# Side-chain chemistry at an antibody interface with a Paraburkholderia glutaredoxin

The site studied on this glutaredoxin family protein from Paraburkholderia posed a problem of mixed chemistry. Adjacent carboxylates lay between a short helix and a loop rich in histidine and tyrosine, so an antibody Fv had to accommodate charge and nonpolar surface together. All structures and binding outcomes were computed predictions, not measurements.

Target sequence: MQTRTKPPRLVLYGRAWCHLCDDMHAALAPLAAAAGAQIEVIDVDSDPAFQALYDELVPVLLGDGVELCHYHLDEARVRAALGLGV

Starting Fv: VH: QVQLVQSGAEVKKPGASVKVSCRASGYNVTSNRLHWVRQAPGQGLEWMGWSKAKVGFTNYTQKFQGRVTLTTDTSINTAYMELSRLRPDDTAVYYCARGVRDEGQPPRLDPWGQGTLVTVSS VL: QSVLTQPPSASGSPGQSVTISCTGTSNDIGGNDYVSWYQHHPGKAPKLMIYEDSKRASGVPDRFSGSKSGNTASLTVSGLQAEDEADYYCNSHLDPLTRVFGGGTKLTVL

A model of the two together, with the target as the first chain:
């Protein structure tokens, strides 16, 4: 009997007019759906603090507050964090 | 086309302060992180910190907390690094460098200023 | 906090190839961050040579190449010329707010 655990909270920091951000979101969406995880998208330009932290790293993906990847989706790390197979 | 031009060499006594300027041309100095890096004699490049004037943020390593102040005068497109309570081991060449990224590309430091020699001696 | 490790020196004769390593951890070079390489002739401004692990900056000769595997980035200089004699530094993010340089490699052209 498999015990279901709460999927990690996924936060994707990005910005408008950002091709890499759109690409990461598109690649993440089916993985998040498979794990029943929600994706919170935050515009780094909405807050000076987010700009200071992430301006040079967007897109950046966090799971439960820990960075999983930035710039490009790391499918292996995201699958591991979501409890998905290879 | 994009250039960073720094102020001239300085000779200081221990306990004094130095303020190094970095004038940008070809871009607005406030739009990017401006990094500061130093090299002491016989040593490698040591990253000190950055400022991003547009959002009012600075960051620098704990080694320099309380001694470094990074400011920007937007009217003359110029950034400043002030280092206080100078010690002989602060003798170094100080560089500014633009943090640049294009279209979500990873950042890089390009260009660099020509360097400012600060000599601290009694 | 991770430190990027470079050999302190490297050498080669004109026309030969030399590879300079830069070793970090899975939290910097081995993660998703990119490595850049800087050439520094004493008395001059440092110059960007390689970014995004392997892309040459504008005006950099194609005898300079970069690569990355696991936790190690490499700069290869082929067809060595006298003007290549300089210090070489790798650079990566340590965390979202900070960057770190390797210790530097003094390249001597014999």
């Amino acid at each position: 009997m498999q015990t279901r655990t709460k999927p990690p909270r996924l936060v994707l920091y990005g910005r408008a007019w950002c091709h890499l951000c759109d690409d990461m979101h598109a690649a993440l969406a089916p993985l998040a759906a498979a794990a029943g995880a929600q994706i919170e998208v935050i515009d780094v330009d909405s807050d000076p603090a987010f700009q200071a932290l992430y301006d040079e790293l967007v897109p950046v993906l966090l799971g439960d507050g820990v960075e999983l990847c930035h710039y490009h989706l790391d499918e292996a790390r995201v699958r591991a964090a979501l409890g998905l197979g290879v | 086309q994009v250039q960073l031009v720094q102020s001239g060499a300085e000779v200081k006594k221990p306990g004094a302060s130095v303020k190094v300027s970095c004038r940008a041309s070809g871009y607005n100095v406030t739009s990017n992180r401006l990094h500061w890096v130093r090299q002491a004699p016989g040593q490698g490049l040591e990253w000190m910190g950055w400022s991003k004037a547009k959002v009012g943020f600075t960051n620098y390593t704990q080694k320099f907390q309380g001694r470094v102040t990074l400011t920007t005068d937007t009217s003359i497109n110029t950034a400043y690094m002030e280092l206080s309570r100078l010690r002989p081991d602060d003798t170094a060449v100080y560089y500014c460098a633009r943090g640049v990224r294009d279209e979500g590309q990873p950042p890089r430091l390009d260009p660099w200023g020509q360097g400012t020699l600060v000599t601290v001696s009694s | 906090q991770s430190v990027l490790t470079q050999p302190p020196s490297a050498s080669g004769s004109p026309g030969q190839s030399v590879t300079i390593s830069c070793t970090g951890t899975s939290n910097d070079i081995g993660g998703n961050d990119y490595v850049s390489w800087y050439q520094h002739h004493p008395g001059k401004a440092p110059k960007l040579m390689i970014y995004e692990d392997s892309k040459r900056a504008s005006g950099v000769p194609d005898r300079f190449s970069g690569s990355k595997s696991g936790n190690t980035a490499s700069l290869t200089v082929s067809g060595l010329q006298a003007e290549d004699e300089a210090d070489y530094y790798c650079n990566s993010h340590l965390d979202p707010l900070t960057r770190v340089f390797g210790g530097g490699t003094k390249l001597t052209v014999l």

Numbering was sequential along each chain; residues without a heavy-chain or light-chain label belong to the target. Each mutant was built from, and compared with, the best design so far, termed the parent sequence.

## The heavy-chain loops and the acidic patch

The heavy-chain Asn28Thr/Lys52Phe and light-chain Asp33Asn/His93Leu mutant was predicted to be a stronger binder than the starting sequence. Heavy-chain position 52 exchanged a salt bridge to Asp55 for packing against Gln51 and Asp55, while heavy-chain Arg101 took up the ion pair. Light-chain Asn33 still hydrogen-bonded to His70, light-chain position 93 shifted from Leu57 to Tyr71, and heavy-chain position 28 remained out of contact. All four mutations were carried forward.

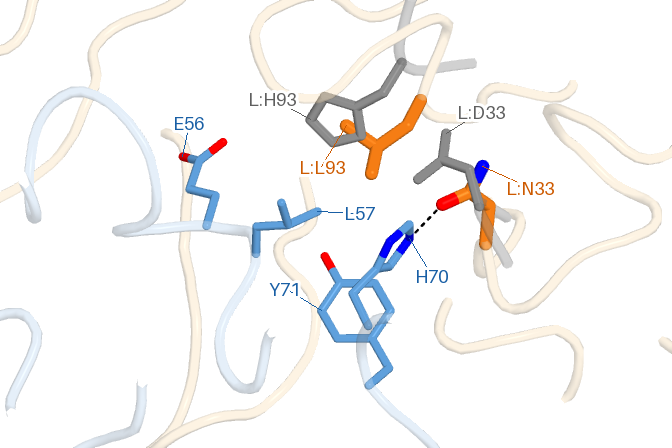
Light-chain His93Leu/Asp33Asn beside Glu56, Leu57, His70 and Tyr71, with old side chains gray, new ones orange and target residues blue. The close-ups each come from a single predicted structure, whose polar contacts are dashed; some don't hold up in repeat predictions, and the text doesn't count them.

With heavy-chain Glu103Gly/Gln105Arg, the Fv was expected to bind more avidly, and this mutant became the parent sequence. The contacts did not explain the gain: the glutamate had rested on Trp17, which glycine only grazed, and the arginine found no stable partner. A more positive CDR-H3 may have suited the acidic site.

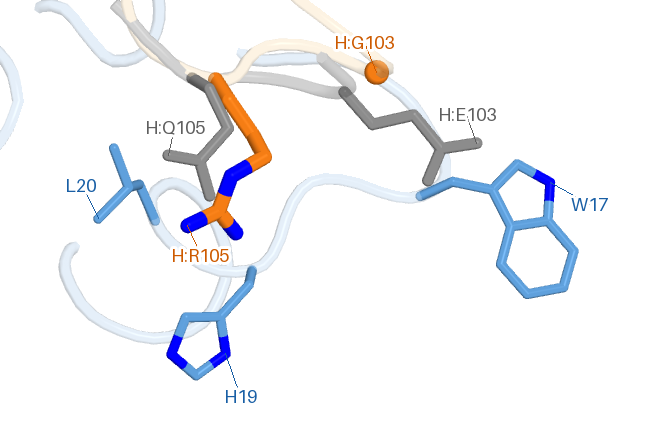
Heavy-chain Glu103Gly/Gln105Arg near Trp17, His19 and Leu20.

Heavy-chain Phe52Trp with light-chain Tyr34Phe diminished predicted binding. Tryptophan covered the same residues as phenylalanine, but removing the light-chain hydroxyl abolished a hydrogen bond to His72. That loss was a plausible cause, although the larger heavy-chain ring could also have contributed.

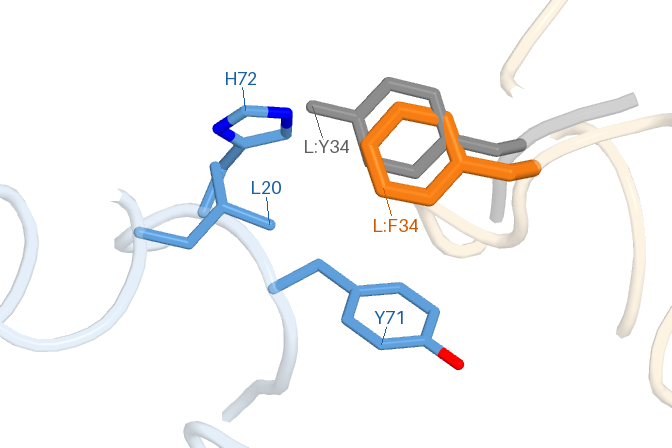
Light-chain Tyr34Phe with Leu20, Tyr71 and His72.

The heavy-chain Arg33Lys/Phe52Tyr/Phe57Arg/Pro107Asp mutant was modelled as a weaker binder than the parent sequence. The lysine preserved the salt bridge to Glu56 but lacked arginine's hydrogen bond to the Ala52 backbone. The tyrosine traded packing for a hydrogen bond to Asp55, and the new arginine still lay against Ala52. The aspartate brought a like charge beside Glu56, probably offsetting the hydrogen bond its backbone gained.

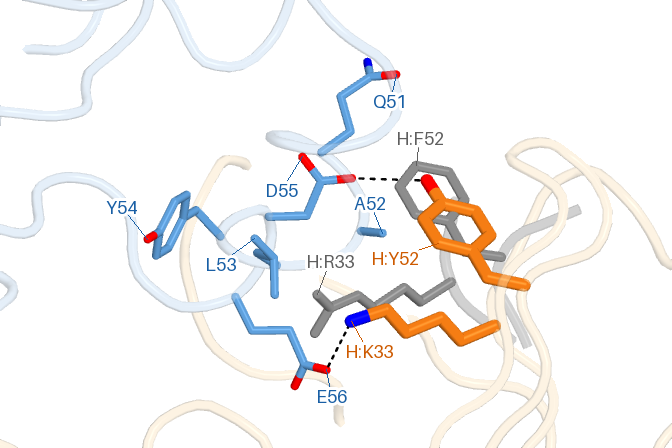
Heavy-chain Arg33Lys/Phe52Tyr along the target segment from Gln51 to Glu56.

## The flanks of the site

With heavy-chain Phe52Trp and light-chain Asn32Tyr/Ala57Pro/Leu93Arg, the Fv was expected to bind less avidly. Light-chain Tyr32 lay against Tyr71 and His72 but lost the asparagine's hydrogen bond to the His72 backbone. Light-chain Arg93 left Tyr71 to pair with Glu67, the tryptophan packed as phenylalanine had, and the proline made no contact. A new salt bridge thus did not guarantee a predicted gain.

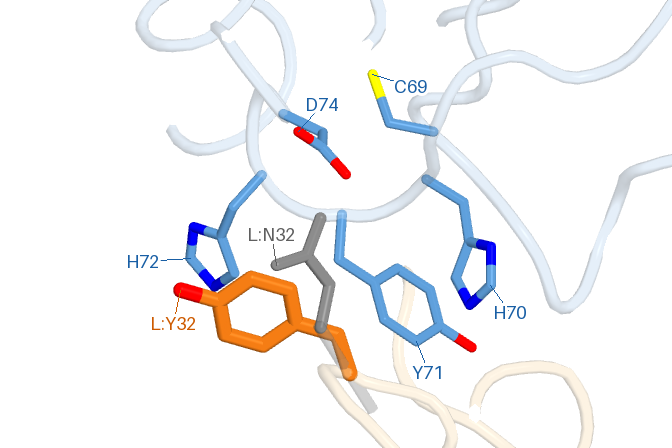
Light-chain Asn32Tyr near His70, Tyr71, His72 and Asp74.

For heavy-chain Phe52Tyr/Gly103Glu with light-chain Ile29Leu/Asn33Asp, computed binding was diminished. The tyrosine hydrogen-bonded to Asp55 but relinquished Gln51, the glutamate returned to Trp17, and the aspartate retained the bond to His70; the leucine touched no target residue. Restoring two carboxylates opposite an acidic surface may have been costly.

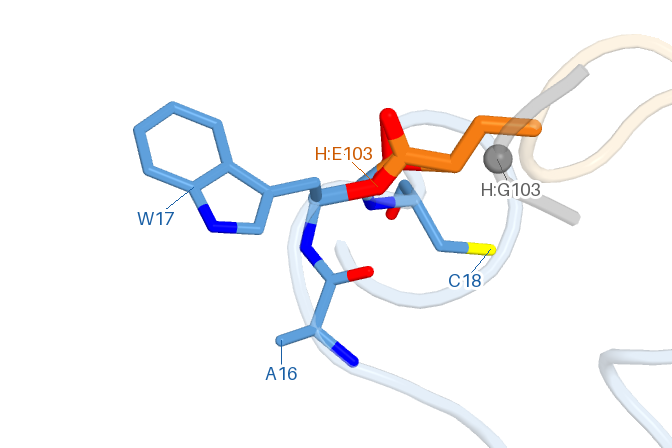
Heavy-chain Gly103Glu beside Ala16, Trp17 and Cys18.

The heavy-chain Phe52Arg/Phe57Ile/Gly103Ile and light-chain Pro96Asn mutant was predicted to be a far weaker binder. It could not be placed reliably on the target, so its contacts were unknown. The mutations removed both phenylalanines facing the helix and the proline covering Leu57, suggesting a collective loss of nonpolar packing.

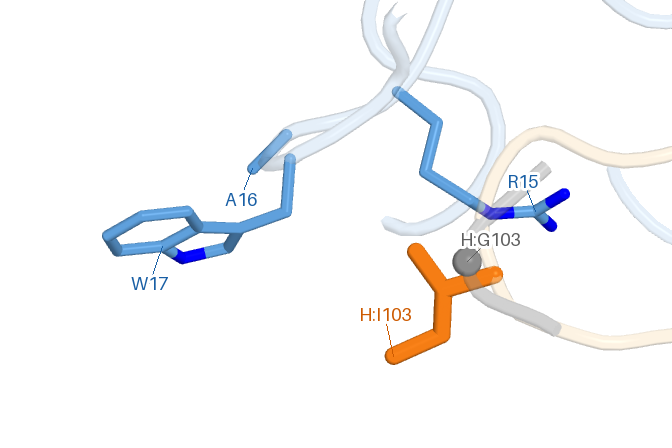
Heavy-chain Gly103Ile near Arg15, Ala16 and Trp17.

With heavy-chain Arg33Tyr/Trp50Phe and light-chain Asn32Asp/Asn33Ser, the Fv was expected to bind much less avidly, and its binding mode was uncertain. The arginine had paired with Glu56 and both asparagines had hydrogen-bonded around His70, whereas the tryptophan had only brushed Ala52. Polar anchors on both chains were probably disrupted together.

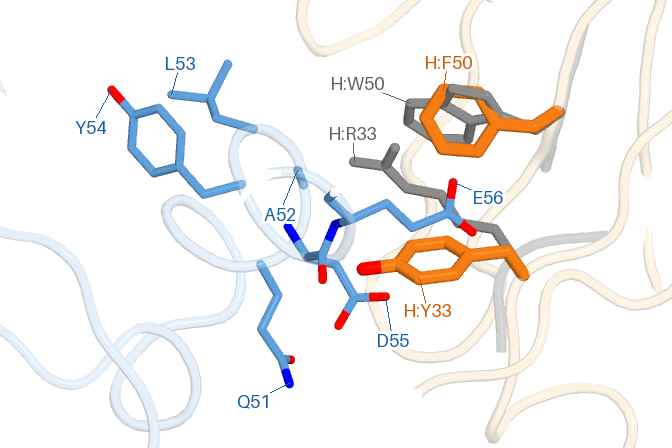
Heavy-chain Arg33Tyr/Trp50Phe, superimposed on the parent pose, beside Gln51 to Glu56.

## The light chain at His70 and Tyr71

Light-chain Asn33Asp alone diminished predicted binding. Both side chains hydrogen-bonded to His70, so the contacts did not distinguish them. Their similar shapes pointed instead to charge, since a carboxylate is harder to desolvate and this part of the target already carried Glu67 and Asp74.

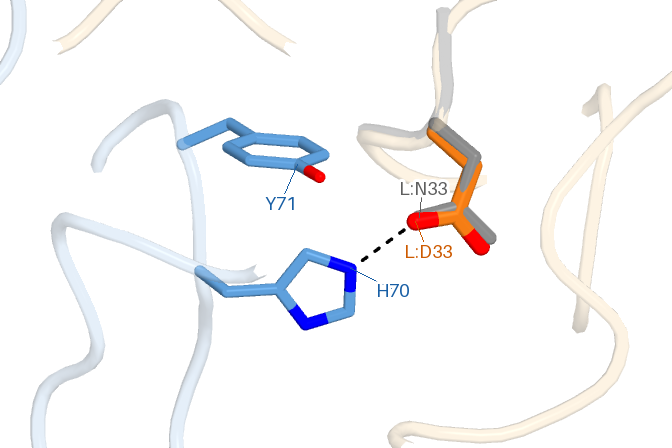
Light-chain Asn33Asp with His70 and Tyr71.

The light-chain Leu93His mutant was computed to be about equivalent to the parent sequence as a binder. Histidine lay against Tyr71 as leucine had, suggesting that either could supply this contact and that the original His93Leu mutation had contributed little. Leucine was retained.

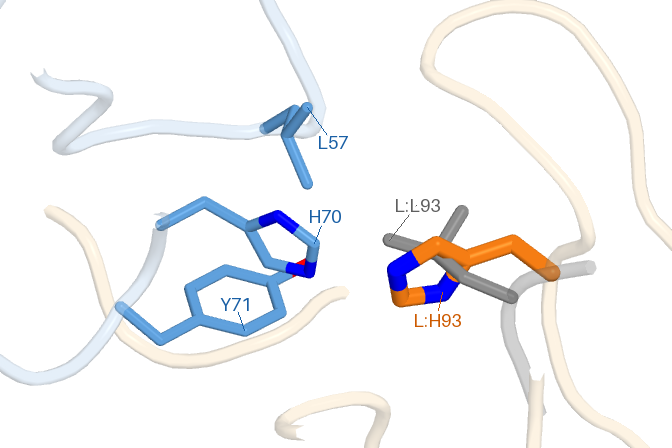
Light-chain Leu93His near Leu57, His70 and Tyr71.

## Glu56 and the surrounding loops

With heavy-chain Gly99Ser, the Fv was expected to bind more avidly, and the mutation was carried forward. Glycine had scarcely reached Glu56, whereas serine hydrogen-bonded to it, although the bond from heavy-chain His35 to Glu56 disappeared. The small hydroxyl was presumably the better-placed donor for this carboxylate.

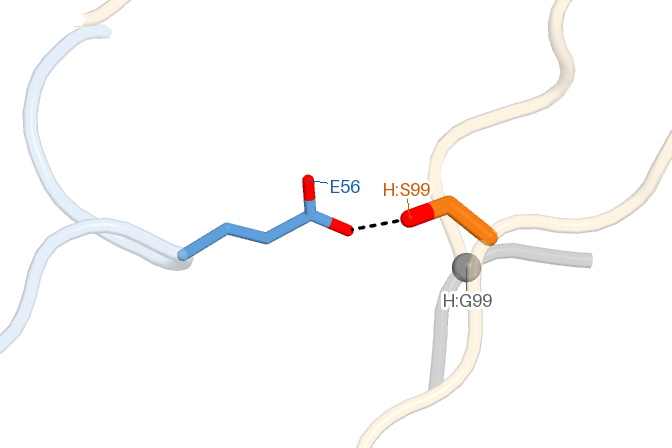
Heavy-chain Gly99Ser with Glu56.

Heavy-chain Val29Phe with light-chain Ile29Leu/Asn32Arg/Leu94Ala enhanced predicted binding and gave the next parent sequence. The contacts offered no explanation: light-chain Arg32 gave up hydrogen bonds to the His70 and His72 backbone and only skimmed Tyr71, His72 and Asp74, while the other positions lay outside the interface. Attraction to Asp74 or altered loop support was possible.

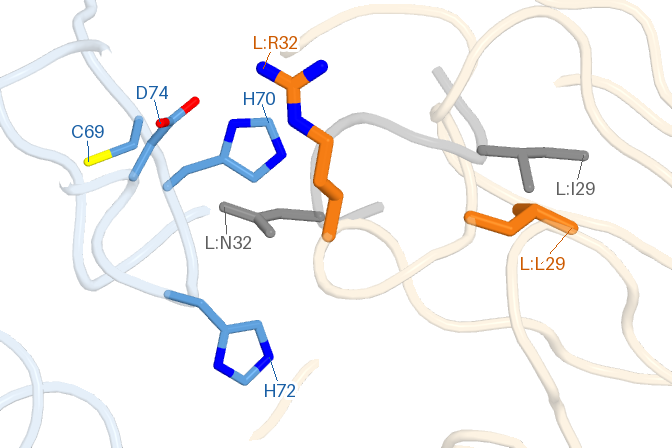
Light-chain Asn32Arg/Ile29Leu near Cys69, His70, His72 and Asp74.

The heavy-chain Phe52Tyr/Gly103Glu and light-chain Arg32Tyr/Leu93Arg mutant was modelled as a far weaker binder than the parent sequence. Heavy-chain Tyr52 again favored Asp55 over Gln51, the glutamate rested on Trp17, and light-chain Tyr32 made only glancing contacts. Light-chain Arg93 left Tyr71 for Glu67, His70 and Leu57, while light-chain Pro96 lost its hold on Leu57. The new polar bonds apparently could not compensate for the other changes.

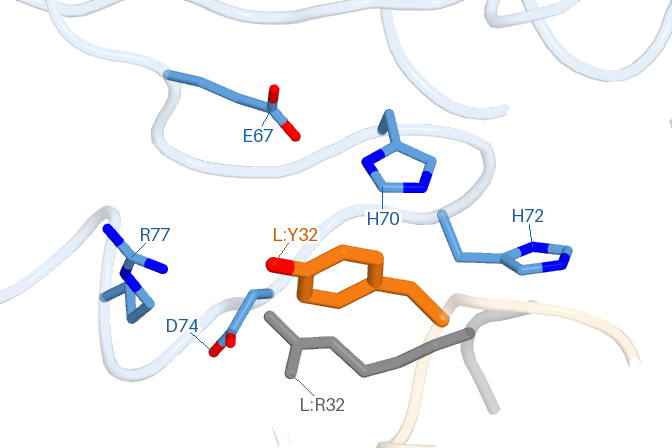
Light-chain Arg32Tyr among Glu67, His70, His72, Asp74 and Arg77.

## The helical edge and the opposite rim

With heavy-chain Phe52Val alone, the Fv was expected to bind much less avidly. Phenylalanine had spanned Gln51 and Asp55, but valine made no lasting contact, probably because it was too short.

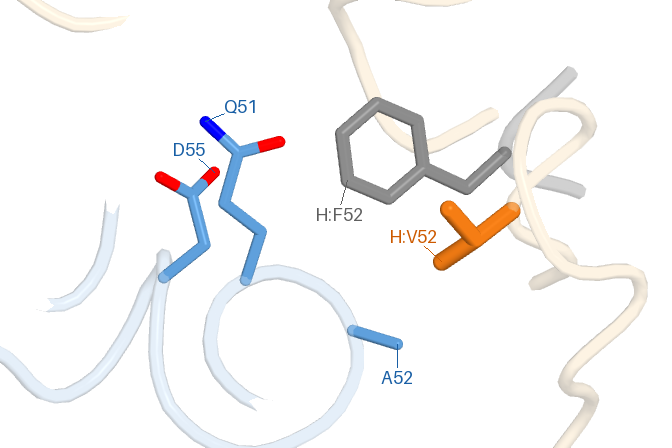
Heavy-chain Phe52Val opposite Gln51, Ala52 and Asp55.

Heavy-chain Phe52Ile greatly diminished predicted binding and left no dependable model of the complex. Hydrophobicity alone therefore seemed insufficient here, as neither β-branched residue offered the reach or flat face of the phenyl ring.

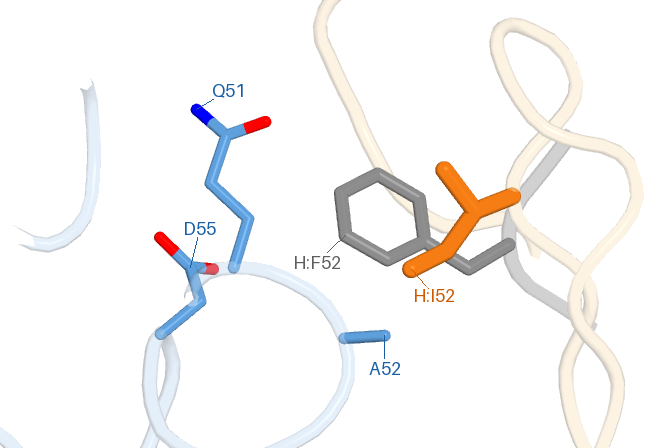
Heavy-chain Phe52Ile opposite Gln51, Ala52 and Asp55.

The heavy-chain Val55Ile/Arg105Phe and light-chain Arg32Met/Leu93Tyr mutant was predicted to be a far weaker binder. The isoleucine added packing on Gln51 and the methionine settled against Cys69 and His70, but the phenylalanine lost the contact that arginine had by then made with Leu20. The tyrosine turned from Tyr71 to Glu56 and Leu57, and heavy-chain Arg101 exchanged its Asp55 salt bridge for backbone hydrogen bonds. Losing that ion pair and two positive charges may have outweighed the added packing.

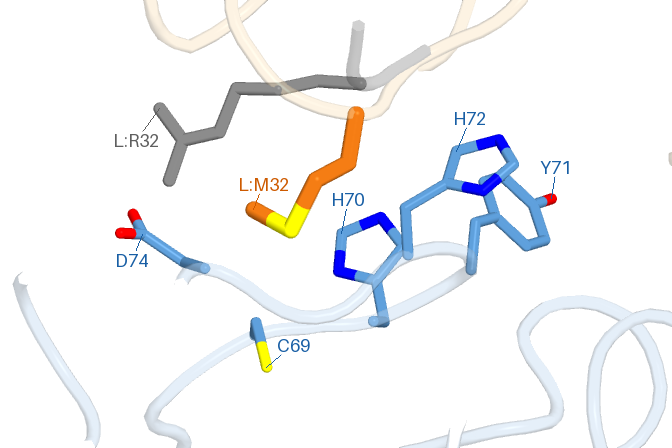
Light-chain Arg32Met beside Cys69, His70, Tyr71, His72 and Asp74.

## Requirements of the site

The best design carried heavy-chain Asn28Thr/Val29Phe/Lys52Phe/Gly99Ser/Glu103Gly/Gln105Arg and light-chain Ile29Leu/Asn32Arg/Asp33Asn/His93Leu/Leu94Ala. It was predicted to bind far better than the starting Fv, through a confidently modelled interface.

Final Fv: VH: QVQLVQSGAEVKKPGASVKVSCRASGYTFTSNRLHWVRQAPGQGLEWMGWSFAKVGFTNYTQKFQGRVTLTTDTSINTAYMELSRLRPDDTAVYYCARSVRDGGRPPRLDPWGQGTLVTVSS VL: QSVLTQPPSASGSPGQSVTISCTGTSNDLGGRNYVSWYQHHPGKAPKLMIYEDSKRASGVPDRFSGSKSGNTASLTVSGLQAEDEADYYCNSLADPLTRVFGGGTKLTVL

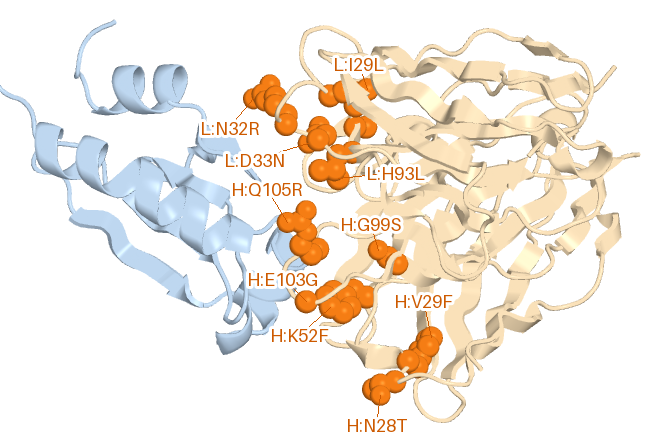
The final complex, with the target pale blue, the binder pale orange and side chains differing from the start as orange spheres.

The predictions favored cations and hydrogen-bond donors around the acidic pair, with heavy-chain Arg33 and Ser99 at Glu56 and heavy-chain Arg101 at Asp55. They favored phenylalanine at heavy-chain position 52, across Gln51 and Asp55, and a neutral amide at light-chain position 33, facing His70. Light-chain Tyr34 supplied a hydroxyl for His72, and either leucine or histidine at light-chain position 93 served Tyr71. Nonpolar packing completed the modelled interface, with heavy-chain Val55 and Phe57 on the helix and light-chain Pro96 and Leu97 on Leu57 and Leu53.

The clearest changes to avoid were valine or isoleucine at heavy-chain position 52 and aspartate at light-chain position 33. Added CDR-H3 carboxylates, other aromatic residues at heavy-chain position 52 and replacements of heavy-chain Arg33 also accompanied weaker predicted binding, although each was examined only alongside other mutations.